Interviewer: The target is AA9 family lytic polysaccharide monooxygenase G from Aspergillus tamarii, and the site is mostly loops rich in aromatic residues. We start from a 75-residue minibinder.

Target: HYVFSKLIVDGKTTKDFEYIRENSNGYQPTLASEIVSNDFRCNKGSMESAAKTKVYTVAPGAEMGFQLAYGASMKHPGPLQIYMSKAPGDVKAYDGSGDWFKVYQEGVCNDISGGLKDTDWCTWGKDTASFKIPENTPPGQYLVRVEHIGLHRGFSGNSEFYFTCAQIEVTGSGSGVPGPLVKIPGVYKPEDPNIHFNIYHPVPTSYDLPGPSVWSGGVSDSSSSISAPPVNNAAAASSVTPTTLVTLSKTSSTPAATSSAAPTSSAPSNGTIKKYYQCGGQGWTGSGSCEAGTSCREWNTWYFQCV

Starting binder: MTQIEKNMLKLAAKYLEGKLTEEEAMKEVVKIFNSAPSNEFESLMEEHEGMEPEQIFEYFQHEVYDMGFEEVDKL

The two are predicted to dock like this:
């Protein structure tokens, strides 16, 4: 569990919740069942903090980052996304009910042909995320929403969402037309296949980043229809790395099949081993054959299981 | 929370603290699987069907991060 509490600007880390709206959820996640609520914009209770939260002034093209509180790091497997929403006036009065556009995303950073591991996520073990304000961003006040999704419970529909909103003012005379535009809530559904997602079995060899494509910063970009929620990385220019799909096969498990019973120490079979129970492996002292409908599968050197 | 889950969480915390090698941790996972009450073990296997022991152990490592090391120490 963690919370993005610090804005990083001009190479300097600001204080906890100085430029980021403090929320009542703290370091706790929002669960996938809760992502249809208005609290999914900037987290629970954050609007009560908006008036006391400062607004940081940046130019288009400036690098901006977010840092976790409490010395935490992102040790949950999953993607990171950053959205912006222009306030119609003062950002301190803005509830995020307007349109949002994506400015940054990252997913996996390594070859996953042998199966996705925790260390393959770009965010793994980091306490920061950074992006550049798009060069053609129109001047005005914005919410900037950082989001990390923990997929470790995604197989059961219980993916975890960690997000906060910074308050900024963008200077200059940018004439871009941000898009694709989405609403929050509405950008994701709990049952989206890249949110309701099993990282364990079968071990993935690819991951499609959730939400819309990243805005290119162009002057001719219009709001397209929302991409199909689970998949599209349409044509956005600012793929910072793992936002492109890496489709490499990686065998997590595998093999095997049919491990034979450990050949070395098996006594003559005179018992039946129930489904799920150990049937071999180094240091195993049992005997018998797997019950009908199961086979002795080698998982590793020490554990063969009837499955 | 079942006793097998408590034992897996305590082992995962110990591993994440750097007190065990990967090989030592996997041997302890096997001991936990073999010492658990049959109903707890079978329920855990059904919940994580198709997963390698290493993947089940990774799941509990993530659970340690969610709970916090202090809370796991209370188990």
């Amino acid at each position: 569990h963690y919370v993005f509490s610090k804005l990083i600007v001009d190479g300097k880390t600001t204080k906890d919740f100085e430029y980021i709206r403090e929320n009542s959820n703290g370091y706790q996640p929002t669960l996938a069942s809760e992502i249809v609520s208005n609290d999914f914009r900037c987290n629970k209770g954050s609007m009560e903090s908006a008036a006391k939260t400062k607004v940081y002034t940046v130019a288009p093209g400036a690098e901006m980052g977010f840092q976790l509180a409490y010395g935490a790091s992102m040790k949950h497997p999953g993607p990171l996304q950053i959205y912006m929403s222009k306030a119609p006036g003062d950002v301190k009065a803005y509830d995020g009910s307007g349109d949002w556009f994506k400015v940054y995303q990252e997913g996996v950073c390594n070859d996953i042909s042998g199966g996705l591991k925790d260390t393959d996520w770009c965010t793994w073990g980091k306490d920061t995320a950074s992006f550049k304000i798009p060069e053609n961003t129109p001047p005005g006040q914005y919410l900037v929403r950082v989001e990390h999704i923990g997929l470790h419970r995604g197989f059961s529909g219980n993916s975890e969402f960690y997000f906060t909103c910074a308050q900024i003012e963008v200077t200059g005379s940018g004439s871009g037309v941000p898009g694709p535009l989405v609403k929050i809530p509405g950008v994701y559904k709990p049952e989206d296949p890249n949110i309701h997602f099993n990282i364990y079995h079968p071990v993935p060899t690819s991951y499609d980043l959730p939400g819309p494509s990243v805005w290119s910063g162009g002057v001719s970009d219009s709001s397209s229809s929302i991409s199909a929620p689970p998949v599209n990385n349409a044509a956005a220019a600012s793929s910072v790395t793992p936002t492109t799909l890496v489709t490499l096969s990686k065998t997590s498990s595998t093999p095997a099949a049919t491990s034979s019973a450990a050949p070395t120490s098996s006594a003559p079979s005179n018992g039946t081993i129930k489904k799920y129970y150990q049937c071999g492996g180094q240091g195993w002292t049992g005997s018998g054959s797997c019950e009908a409908g199961t086979s002795c599968r080698e998982w590793n050197t020490w554990y063969f299981q009837c499955v | 929370m079942t006793q097998i889950e408590k034992n897996m969480l305590k082992l995962a915390a110990k591993y994440l603290e750097g007190k065990l090698t990967e090989e030592e941790a996997m041997k302890e996972v096997v001991k936990i699987f073999n010492s658990a009450p049959s109903n707890e073990f079978e329920s855990l296997m059904e919940e994580h069907e198709g997963m390698e022991p290493e993947q089940i152990f990774e799941y509990f490592q993530h659970e340690v991060y969610d709970m916090g090391f202090e809370e796991v120490d209370k188990l």

Designer: Every structure and every effect on binding described here is computed rather than measured.

Interviewer: What does the binder mutant H62D+Y65I do?

Designer: In helix 4, H62 hydrogen-bonds to target D118 and the K75 backbone and rests against P77, W124 and H152. Binder Y65 touches target H1 and K75. Computed binding goes down. The binder shifts, I65 meets target H152, and D62 has no stable partner, perhaps repelled by target D118, though either replacement could be responsible.

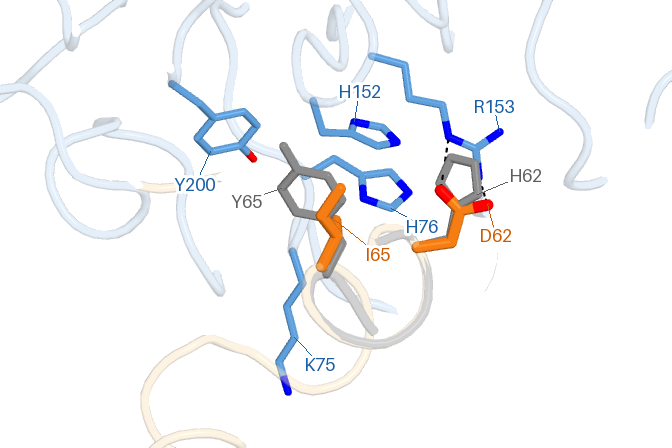
H62D+Y65I near target K75, H76 and H152, with old side chains gray, new ones orange and target residues blue. In every panel, a dashed line is a polar contact in that particular model; only those that persist from model to model count as bonds in the text.

Interviewer: And P53Y+D66H?

Designer: Also in helix 4, P53 lies against target W299 and Y303, while D66 bonds to target H1, H76, H152 and R153. Predicted binding is about the same. In a shifted pose, Y53 adds a hydrogen bond to target N300, and H66 holds only target H1. Gains may offset losses.

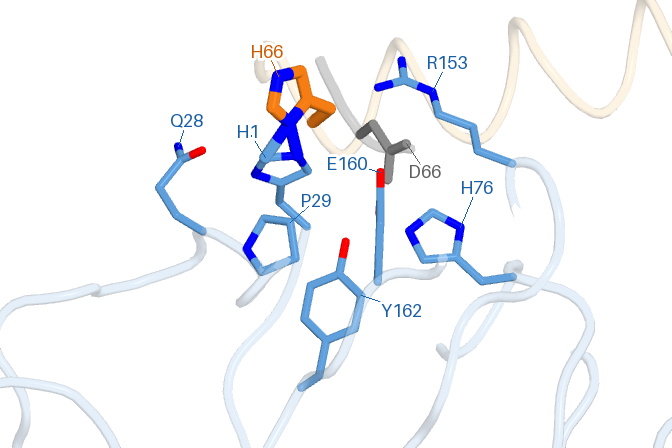
D66H with target H1, H76, R153 and E160.

Interviewer: What about E49W+Y65F?

Designer: Loop residue E49 forms a salt bridge with target K275 and a hydrogen bond with Y276; binder Y65 leans on target K75. This is a poorer predicted binder, with no reliable placement. Losing the salt bridge is a plausible cause, but neither replacement is isolated.

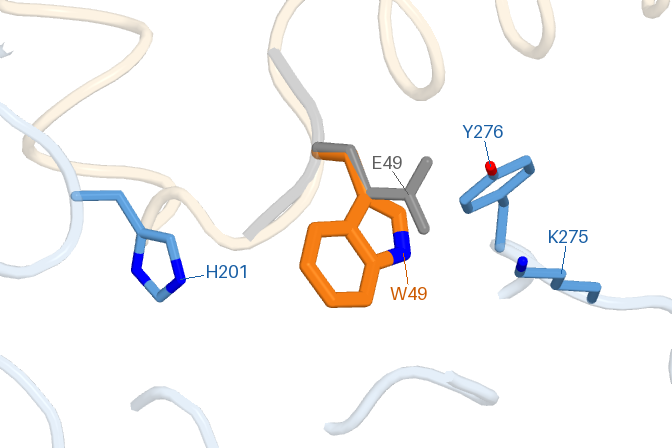
E49W overlaid on the earlier pose, beside target K275 and Y276.

Interviewer: How does D66T fare alone?

Designer: D66 sits among the target's histidines and pairs with its R153. Computed binding goes down sharply, and the pose becomes uncertain. Short, branched threonine probably cannot reach those polar partners.

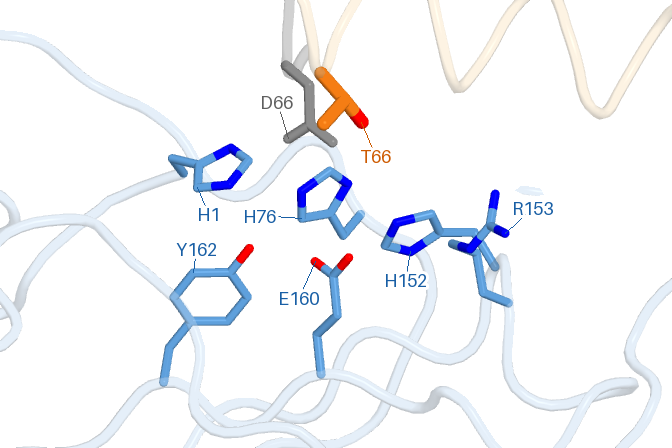
D66T with target H1, H76, H152 and R153.

Interviewer: What happens with K27F+E52S?

Designer: K27 in helix 2 touches target W302, and loop residue E52 touches target W299. The mutant is predicted to bind better and becomes the running best. Both positions keep their partners, so the contacts don't explain the gain.

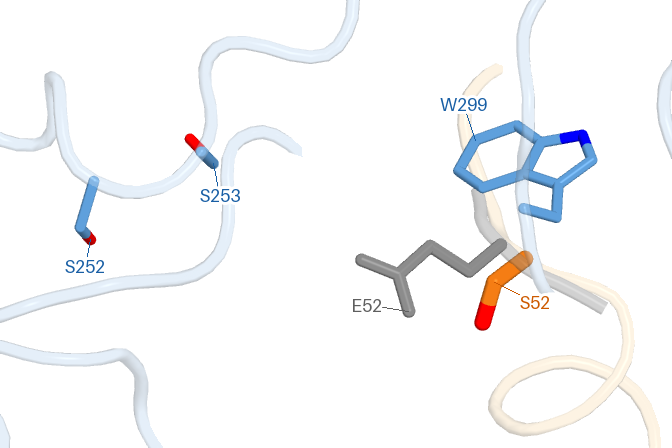
E52S with target S252, S253 and W299.

Interviewer: On that background, what about S52A?

Designer: S52 rests on target W299. Computed binding holds level, so serine stays. Alanine makes the same contact, suggesting the hydroxyl is dispensable.

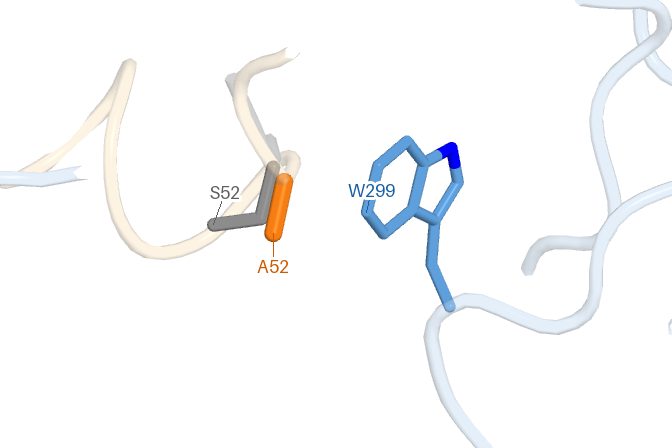
S52A beside target W299.

Interviewer: And Y59Q?

Designer: Y59, in helix 4, lies against target F155. Predicted binding hardly changes, and tyrosine is retained. Glutamine still touches F155 and adds a hydrogen bond to the target's H152 backbone, possibly balancing contacts lost by binder H62 and D66.

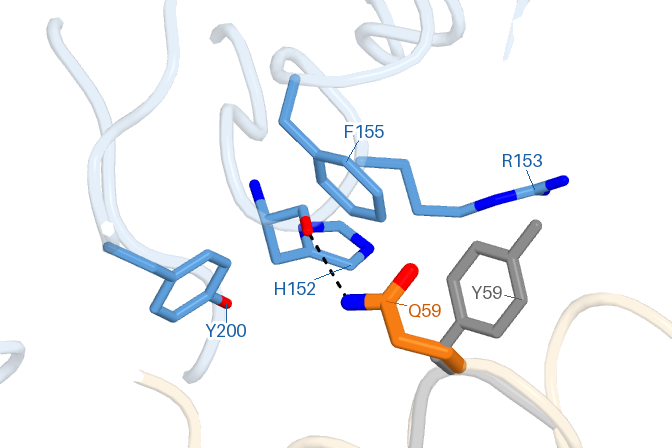
Y59Q with target H152, F155 and Y200.

Interviewer: What does F33L+D66N do?

Designer: F33 in helix 2 contacts target Y303, and D66 bridges to target R153. The mutant is predicted to bind far worse and cannot be placed reliably. Asparagine keeps aspartate's shape but changes its charge and hydrogen bonding, which may disrupt that network. Losing the ring at 33 could also contribute.

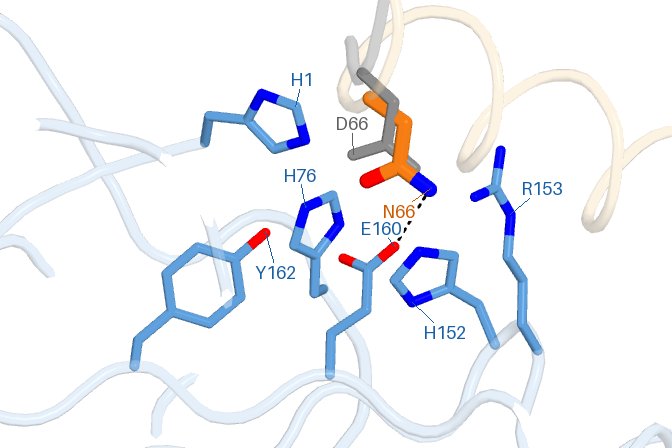
D66N with target H1, H76, H152 and R153.

Interviewer: How about E54R+D66T?

Designer: E54 in helix 4 hydrogen-bonds to target N300, while D66 engages the target's histidines and R153. Computed binding goes down steeply. The binder moves, and neither new residue keeps a lasting contact. D66T alone causes a large loss, so this says little about arginine.

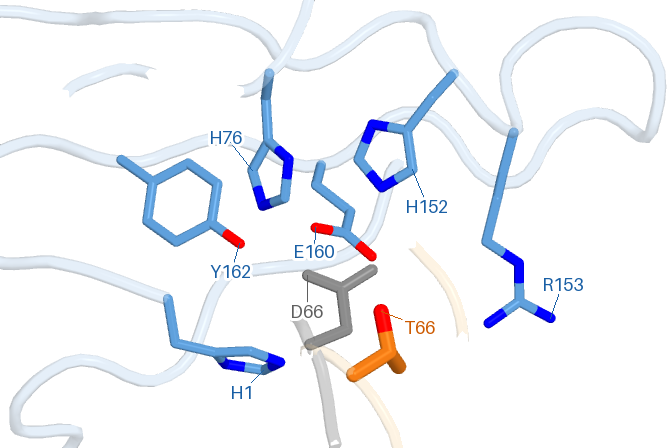
D66T amid target H1, H152, R153 and E160.

Interviewer: What of G50L+H62E?

Designer: The backbone of loop residue G50 bonds to target H201, and H62 nestles among target H76, P77 and D118. The result is a poorer predicted binder. In an altered pose, L50 only grazes target W299, while E62 reaches target H1 and H76. The loop may need glycine's flexibility, or an acid may be unwelcome near target D118.

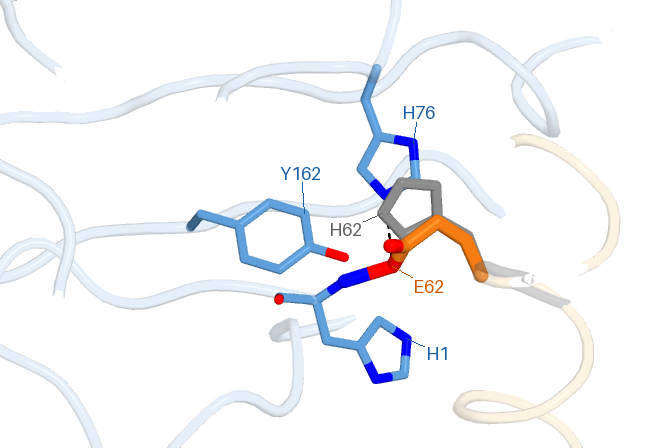
H62E with target H1, H76 and Y162.

Interviewer: And G50N+P53L+H62L?

Designer: G50 holds target H201, P53 meets target W299 and Y303, and H62 bonds to target H76 and D118. This mutant is predicted to bind much worse. No trustworthy pose emerges, so the blame cannot be divided, though leucine cannot supply histidine's side-chain hydrogen bonds.

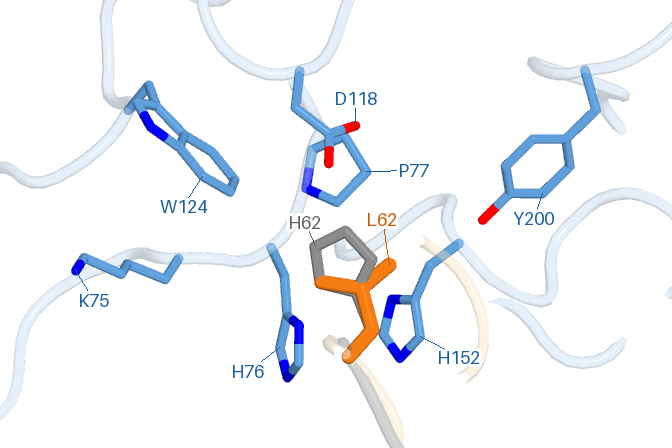
H62L overlaid on the earlier pose, near target H76, P77, D118 and W124.

Interviewer: What does N34M do?

Designer: N34, in helix 2, hydrogen-bonds to target Q278. Computed binding goes down a long way. Methionine still touches Q278 but loses the bond, suggesting that this spot needs a polar partner.

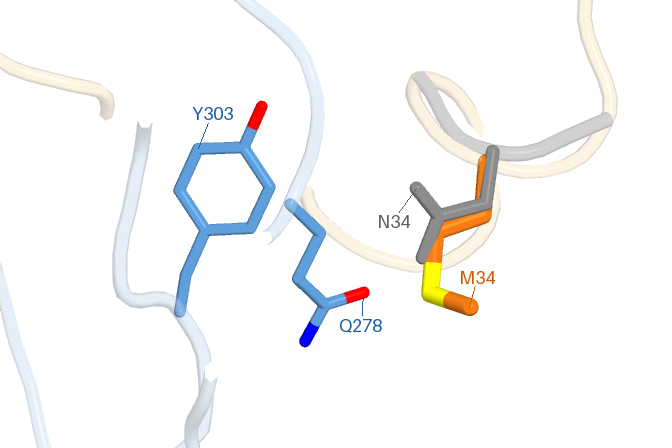
N34M with target Q278 and Y303.

Interviewer: And M45R?

Designer: M45, in helix 3, lies on target Y276. The mutant is predicted to bind worse. Arginine keeps that contact and bonds to target Q305, but binder E49 stops packing against Y276. The cost of partly burying a charge may outweigh the added bond.

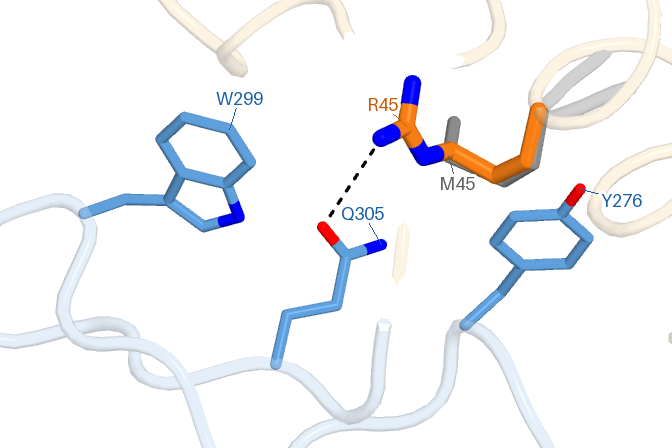
M45R with target Y276, W299 and Q305.

Interviewer: How does F27K+M51W+Y65Q fare?

Designer: F27 touches target W302, loop residue M51 touches target F155 and Y200, and Y65 touches target K75. Computed binding goes up, making this the running best. The restored K27 and the new Q65 keep those partners, while W51 also reaches target H201. Its broad ring plausibly suits that aromatic patch, although no mutant tests it alone.

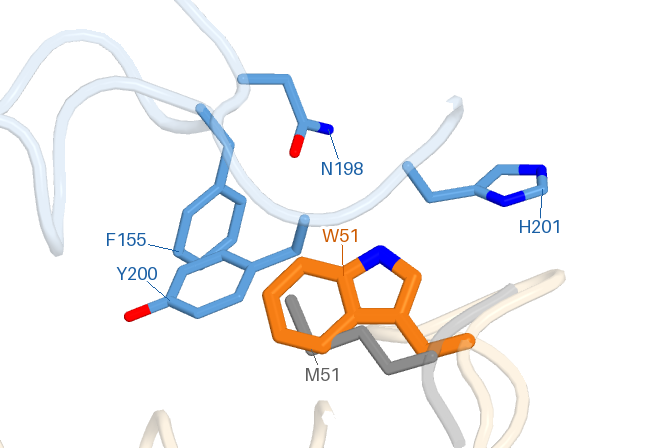
M51W with target F155, Y200 and H201.

Interviewer: From there, what about F41V?

Designer: F41, in helix 3, sits against target Y276 and Y277. Valine gives a far poorer predicted binder with no dependable pose. It is probably too small to span both tyrosines.

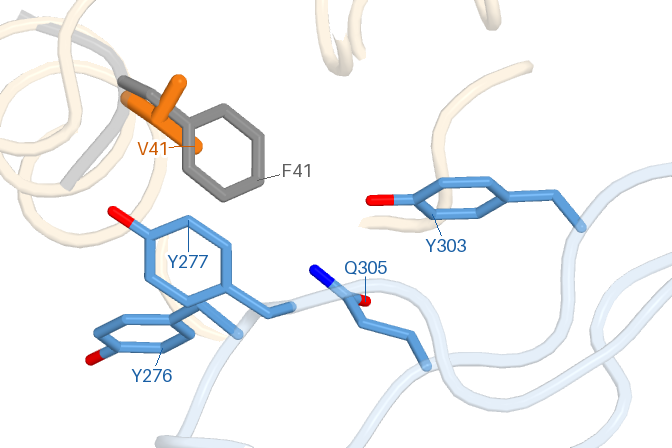
F41V overlaid on the earlier pose, beside target Y276 and Y277.

Interviewer: And F41I+P53N?

Designer: F41 meets those same tyrosines, and P53 meets target W299 and Y303. Computed binding goes down heavily, leaving the placement unresolved. Together with F41V, this suggests that a branched aliphatic chain cannot replace the ring, though P53N may add to the loss.

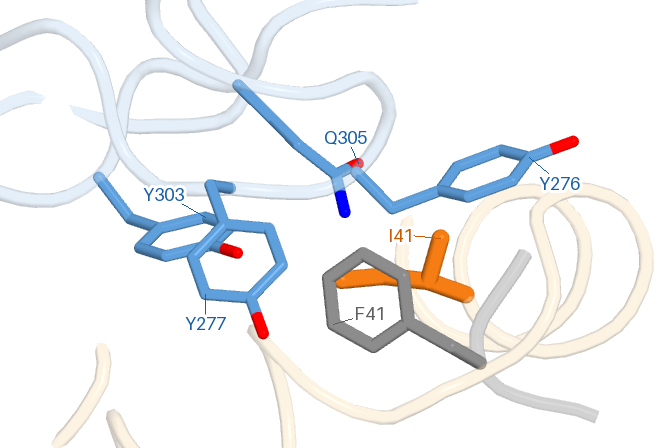
F41I with target Y276, Y277 and Y303.

Interviewer: What does E58K do?

Designer: E58, in helix 4, lies against target D118, acid beside acid. The mutant is predicted to bind far better and becomes the running best. Lysine forms a salt bridge with D118 and rests on target Y200, while binder Q55 and H62 gain hydrogen bonds to target H201 and Y200, respectively. Turning repulsion into attraction is the likely reason.

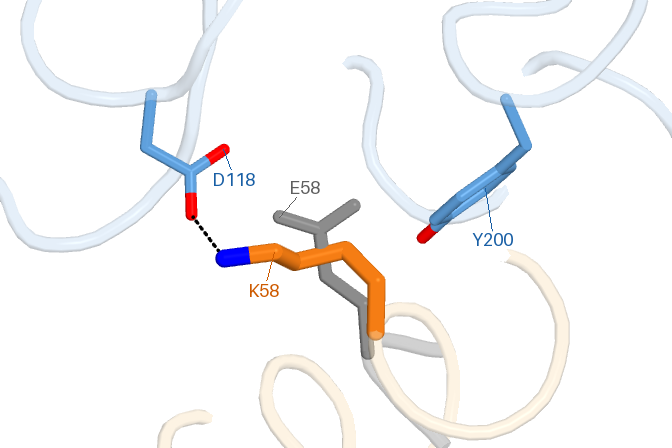
E58K with target D118 and Y200.

Interviewer: Which design ranks highest overall?

Designer: That one, a far better predicted binder than the start. It carries M51W+E52S+E58K+Y65Q: MTQIEKNMLKLAAKYLEGKLTEEEAMKEVVKIFNSAPSNEFESLMEEHEGWSPEQIFKYFQHEVQDMGFEEVDKL

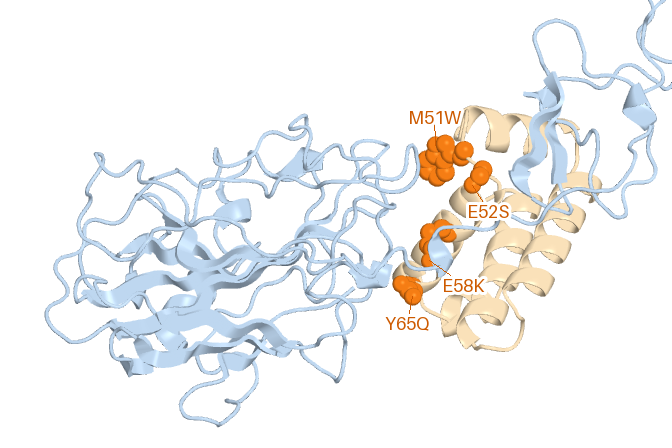
The final complex, with the target pale blue, the binder pale orange and side chains that differ from the start as orange spheres.

Interviewer: So what does this target want from a binder?

Designer: The predictions favor a positive charge at binder position 58 facing target D118, an aromatic ring at 41 against target Y276 and Y277, and a hydrogen-bonding side chain at 34 for target Q278. They favor aspartate at 66 beside target R153 and the histidines, although histidine is tolerated there alongside P53Y, and methionine over arginine at 45.

With less certainty, because the replacements come in combination, they support tryptophan at 51, a small residue at 52, and keeping binder E49, G50 and H62. They disfavor an acid at 58, valine at 41, methionine at 34 and threonine at 66, and probably also isoleucine at 41, acids at 62 and asparagine at 66.